# Designing a nanobody against a YcgL domain

The target was the YcgL domain-containing protein NCTC12872_00483 from Gammaproteobacteria, and the sequence used may represent one domain of it.

Target sequence: MICAIYRSSKKEGMYLYIEKKEDFSSLPEELLNSFGKPQFAMLFNLKGEKQLRIASNDEVLNTIKQQGFYLQVPPLPENLLNSLK

The binder was a nanobody of 122 residues, numbered here sequentially along the chain rather than by an antibody scheme.

Starting sequence: QVQLAESGGGLVQAGGSLRLSCAASGRSFLPLEMGWFRQAPGKERDFVAGIDLQVGRIYYADSVKGRFTITRDNYKNTLYLQMDSLKPEDTAVYYCKGVTINFYNLEYEPVWGQGTLVTVSS

Backbone model:
Amino acid sequence: MICAIYRSSKKEGMYLYIEKKEDFSSLPEELLNSFGKPQFAMLFNLKGEKQLRIASNDEVLNTIKQQGFYLQVPPLPENLLNSLK
Amino acid sequence: QVQLAESGGGLVQAGGSLRLSCAASGRSFLPLEMGWFRQAPGKERDFVAGIDLQVGRIYYADSVKGRFTITRDNYKNTLYLQMDSLKPEDTAVYYCKGVTINFYNLEYEPVWGQGTLVTVSS
Repeated sequence: MICAIYRSSKKEGMYLYIEKKEDFSSLPEELLNSFGKPQFAMLFNLKGEKQLRIASNDEVLNTIKQQGFYLQVPPLPENLLNSLK
Repeated sequence: QVQLAESGGGLVQAGGSLRLSCAASGRSFLPLEMGWFRQAPGKERDFVAGIDLQVGRIYYADSVKGRFTITRDNYKNTLYLQMDSLKPEDTAVYYCKGVTINFYNLEYEPVWGQGTLVTVSS
């Protein structure tokens, strides 16, 4: 799968991965509103040799197949699972 | 949004094993992190084990290292906790917890399962 990657115009460090360039129809409307106008960054081959830096290629591929998009967030704060009430 | 459902709890003798399952479902999004907490009677919920699903990093509380193993099935959105060499002190209600992102404000939010009781008899 070759995916299209977009930067958030509103939230630094957030990226959207979708299967078809310019097809945002699988996104929840509230997510697209909060993400802002998507800024095209690149095409990426999830089945190629090159690996994503902060996400597993297989995790991204499976998530896109299941829900139609993948949202990459900045590295999570330390102990977020434990500290978030 | 996201819902978590635990299963696999029960009664087991000390030294025995159990495997807990936590199935994640929902309309909008998979969790960013998932993990297990437990609450013994009269105590607060304590962290047991967790995984950062974005990078795959796994964490264990010191009290369960070497005895408990967290695993996942990405295709079924299910988190497992294999509990071996169980002790009476492991008796607790075990809760699955996830970290999700709120799509209206992009803030992180917890989601909890309902819990599954594990009783370890001496």

The site ran from the target's helical residues E30, L31 and S34, across the strand at Y70 and L71, to a leucine-rich stretch containing L76, L80, L81 and L84. All structures and binding effects described here were predicted by computation, not measured. Each design was made from the best one so far, called the template, and compared with it.

## The CDR3 contacts

Design 1, F29L/L106F, was computed to bind about as well as the template. In CDR1, L29 kept the contact with target F69 and added L71. In CDR3, F106 still lay against target K11, M14 and S34 and also reached L31 and F35. Binder I101 and F103 lost their contacts with target L71 and F69, respectively, so the gains may have been offset.

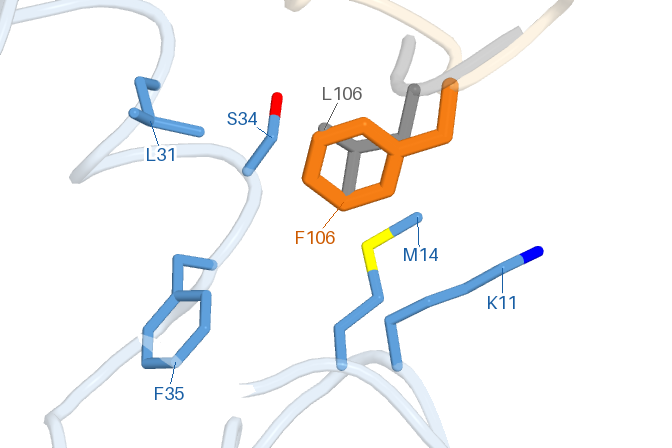
L106F beside target K11, M14, L31, S34 and F35, with the old side chain gray, the new one orange and the target's residues blue. The close-ups each come from a single predicted structure, whose polar contacts are dashed; some don't hold up in repeat predictions, and the text doesn't count them.

Design 2, Y104R/Y108R, made predicted binding weaker. R104 still touched target E30, but the backbone hydrogen bond to S34 disappeared. R108 kept target L76 and bonded to the backbone of P74, but lost L80. Binder E33 and K97 also lost their hydrogen bonds to the backbone of target L81.

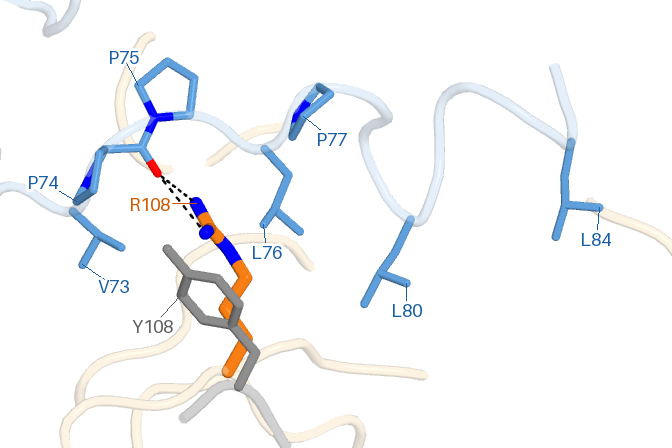
Y108R near target P74, L76 and L80.

For design 3, Y108R alone, the binding outlook was again likely negative. The same changes appeared around target P74, L80 and L81, so this edit was enough to cause a setback. A flexible, charged arginine probably covered the leucines less well than the tyrosine ring had.

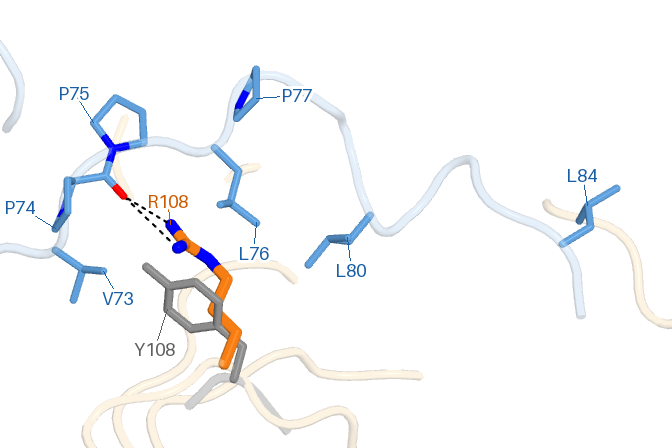
Y108R among target V73, P74, L76 and L80.

The computed effect of design 4, Y104R/P110D, was negative for binding. R104 again lacked the backbone bond to target S34. P110 had rested against target L84 and K85, whereas D110 made no lasting contact, and binder K97 lost its bond to the L84 backbone. A salt bridge formed between binder E107 and target K11, evidently without compensating. Neither edit could be blamed individually.

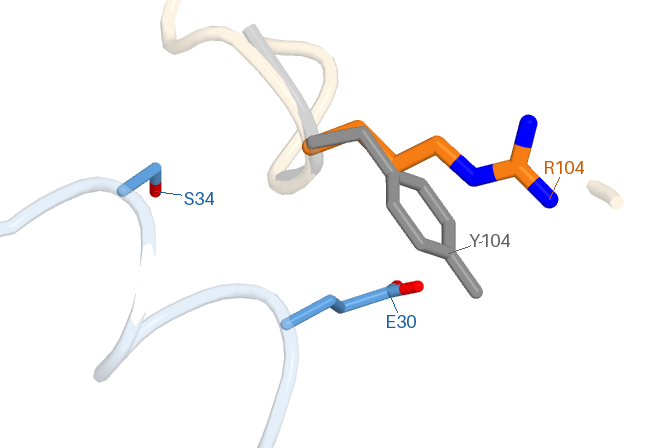
Y104R beside target E30 and S34.

Design 5, V99L, made predicted binding no different. The longer side chain kept target L84 and exchanged L81 for L80, trading one hydrophobic partner for another. Binder Y104 lost its backbone bond to target S34 here too, suggesting that this bond was dispensable.

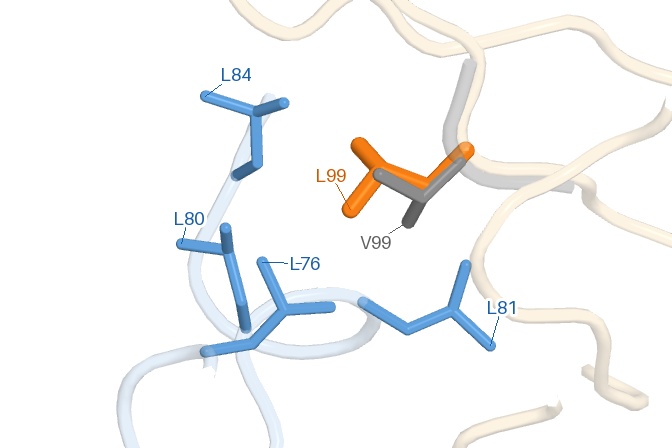
V99L among target L76, L80, L81 and L84.

## CDR2 and the flanking hydrophobic surfaces

The outlook for design 6, L53I/L106I, was likely neutral. Residue 53 in CDR2 only grazed target E59 before and after, and I106 met the same target residues as the leucine: K11, M14 and S34. Both swaps preserved size and hydrophobicity. Binder Q54 lost its hydrogen bond to target Y70 without an evident penalty.

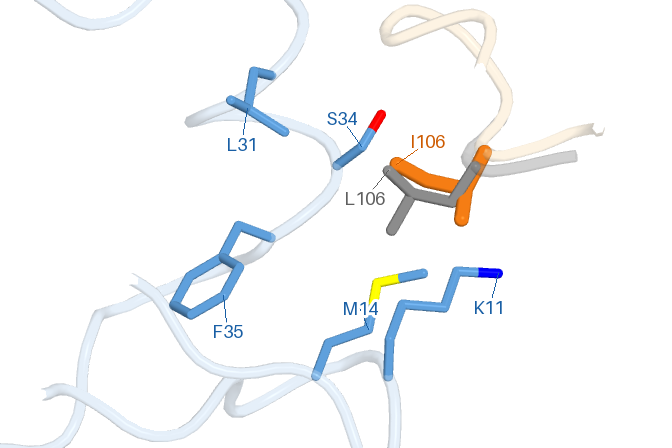
L106I near target K11, M14 and S34.

Design 7, L32I/L53I, was computed to be flat for binding. In CDR1, I32 preserved the contacts with target V73 and L76, while I53 now settled against target E59. Binder W112 also gained a hydrogen bond to the backbone of target K85. These additions brought no apparent advantage, and the template was retained.

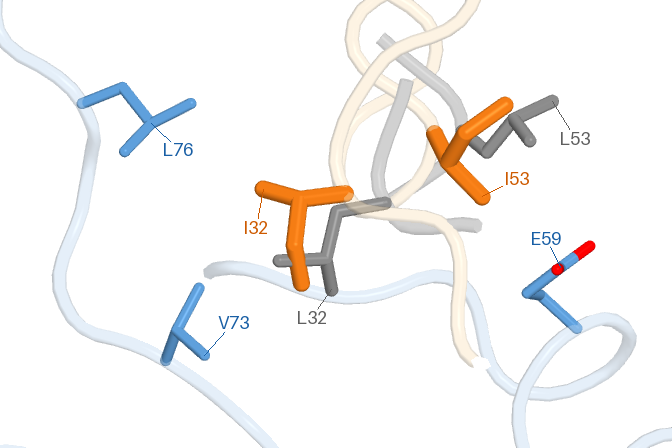
L32I and L53I with target E59, V73 and L76.

Design 8, P110I, left predicted binding about the same. The pose shifted, and I110 met target L80 in place of L84 and K85. Binder S28 gained a hydrogen bond to target E30, while binder E33 lost its bond to the L81 backbone. The rearranged interface seemed to balance gains against losses.

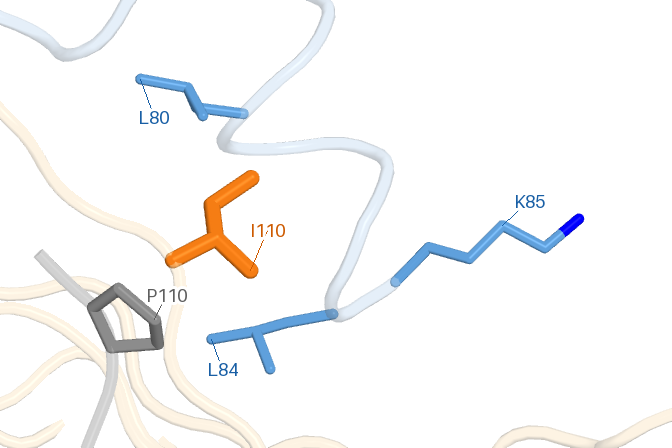
P110I near target L80, L84 and K85.

For design 9, Y108F, the binding outlook was likely negative. Removing the hydroxyl left a ring that still covered target L76 and L80 and additionally touched V73. The contacts did not explain the decline, but aromatic character alone was apparently insufficient here.

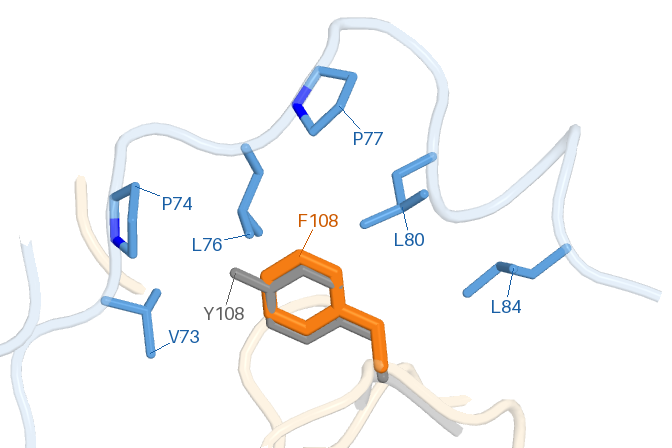
Y108F among target V73, L76 and L80.

Design 10, Q54I/L106W, was computed to be strongly negative for binding, and no reliable pose emerged. Binder Q54 had formed hydrogen bonds to target Y70 and the V73 backbone, which an isoleucine side chain cannot make. Tryptophan may also have been too bulky for the space beside target K11, M14 and S34 that had accepted phenylalanine and isoleucine. Either edit, or both, could have been responsible.

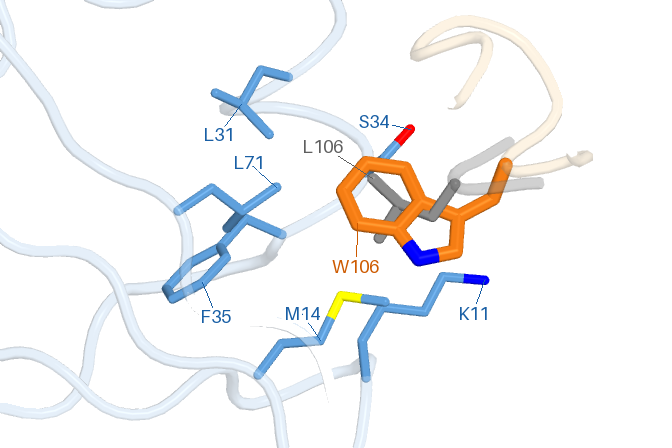
L106W with target K11, M14, L31, S34 and F35.

Design 11, L32W/Y108W, made predicted binding weaker. Both tryptophans kept the old contacts, with W32 adding target L71 and W108 adding V73. However, binder I101 lost target L71, and binder Q54 lost its bond to Y70. Two large rings near target V73 and L76 may have crowded their neighbors. The template was still the starting sequence.

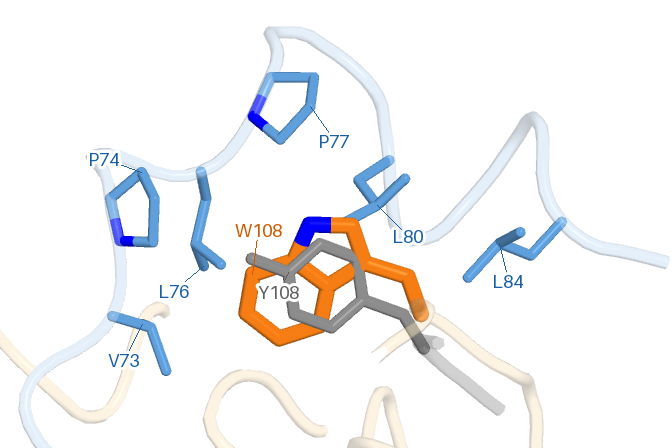
Y108W among target V73, L76 and L80.

## CDR1 and its neighbors

The outlook for design 12, L30F/E33M, was likely positive, and it became the template. Binder L30 had only brushed target T63, Q66 and Q67, whereas F30 lay against Q67 and F69. Binder E33 had contacted target L76 and L81 and bonded to the L81 backbone. M33 gave up that bond and nestled against L80 and L81. Replacing a charge among leucines with a flexible, nonpolar side chain plausibly helped, although the edits were not tested separately.

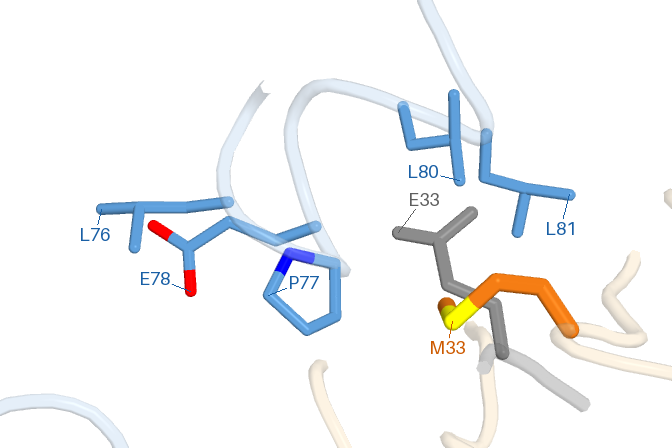
E33M near target L76, L80 and L81.

Design 13, F30W/F103Y, was computed to be flat against this new template. W30 left target F69 and lay along T63, Q66 and Q67. In CDR3, Y103 reproduced the phenylalanine's contacts with target P28, E30, L31 and F69, as well as its backbone bond to S34. The added hydroxyl found no hydrogen-bonding partner on the target.

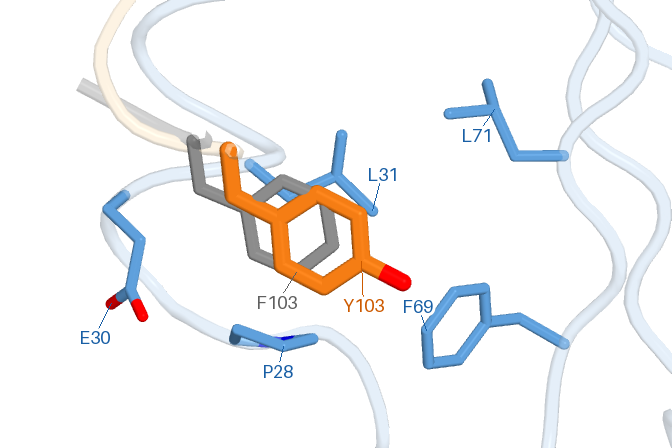
F103Y among target P28, E30, L31 and F69.

Design 14, F30T/Y104K, also made predicted binding no different. The small T30 gave up the ring's packing and only skimmed target T63 and Q67, while K104 touched target E30 as the tyrosine had. Unless the two edits canceled, a ring at position 30 was not essential, which hinted that M33 mattered more in design 12.

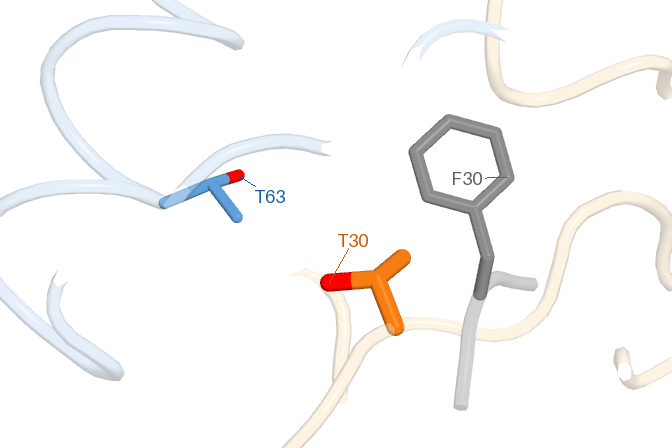
F30T near target T63, with the old binder superimposed on the new pose.

For design 15, V55S, the binding outlook was likely positive, and the edit was carried forward. This CDR2 valine had made no lasting target contact, and the serine only just reached target I54. Neighboring binder Q54, however, gained packing against target V73. A smaller, polar residue may have let the loop settle closer, making the benefit indirect.

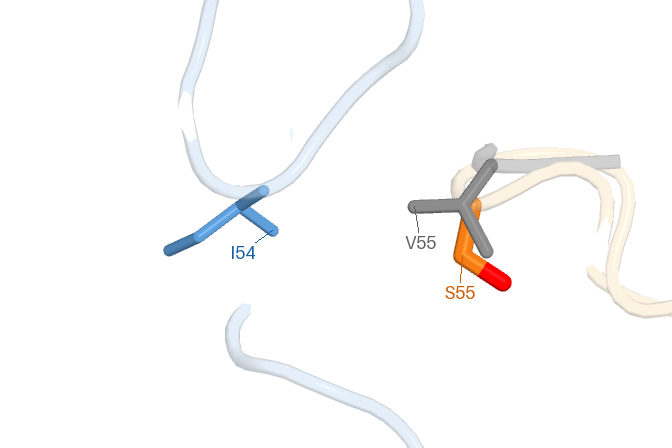
V55S near target I54, with the old binder superimposed on the new pose.

Design 16, G35R/Y59E, was computed to be strongly negative for binding. Binder G35 had lain just within reach of target L81, and the much larger R35 met L84 instead. Binder M33 lost target L80, and framework F37 lost L81 and N82, both turning to L84. In CDR2, E59 lost the tyrosine's contact with target E78. Crowding by the arginine and repulsion between the glutamates were both plausible causes.

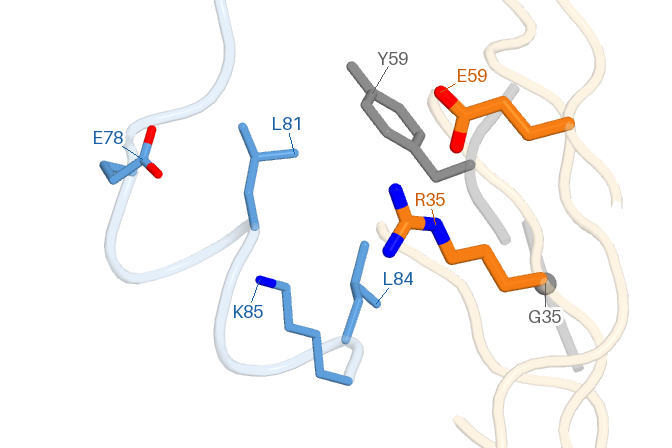
G35R and Y59E with target E78, L81, L84 and K85.

Design 17, L32Y/L53Y, made predicted binding stronger and became the template. Y32 kept the leucine's contact with target V73 and added a hydrogen bond to the L71 backbone, which neither isoleucine nor tryptophan had made. Y53 only grazed target E59, as before. Binder F30 moved away from target F69, Y70 and L71 and gained Q66. The new hydrogen bond was the likelier source of the gain, though no design isolated it.

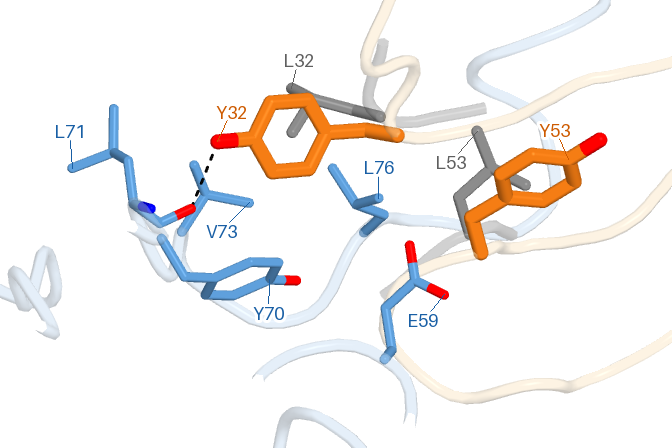
L32Y and L53Y with target E59, Y70, L71, V73 and L76.

## What the target wants from a binder

Design 17 was the best overall, carrying L30F/L32Y/E33M/L53Y/V55S. It was predicted to bind far better than the starting nanobody, with a confidently modeled interface.

Final sequence: QVQLAESGGGLVQAGGSLRLSCAASGRSFFPYMMGWFRQAPGKERDFVAGIDYQSGRIYYADSVKGRFTITRDNYKNTLYLQMDSLKPEDTAVYYCKGVTINFYNLEYEPVWGQGTLVTVSS

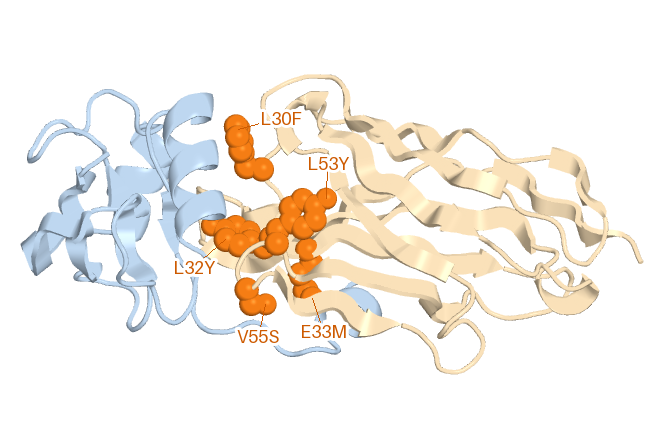
The final complex, with the target pale blue, the binder pale orange and side chains that differ from the start as orange spheres.

The predictions favored mostly nonpolar cover for target L76, L80, L81 and L84, supplied by binder M33, F37, V99 and Y108. Tyrosine was preferred at 108 over every replacement tried. Across the site, an aromatic ring at binder 103 covered target P28, L31 and F69, and leucine, isoleucine or phenylalanine served at 106.

Polar groups were favored where they could meet the target's backbone: binder Y32 at L71, Q54 at V73 and S56, and K97 at L81 and L84. Framework R72 kept its salt bridge to target E59. Binder position 55 favored a small serine, while 30 and 53 appeared permissive.

The predictions argued against placing arginine at 108 among the target's leucines. With less certainty, because the edits came in pairs, they also discouraged bulk at binder 35, acids at 59 and 110, loss of the polar side chain at 54, and tryptophan at 32, 106 or 108. Additional contacts often brought no predicted gain, particularly when neighboring residues lost theirs.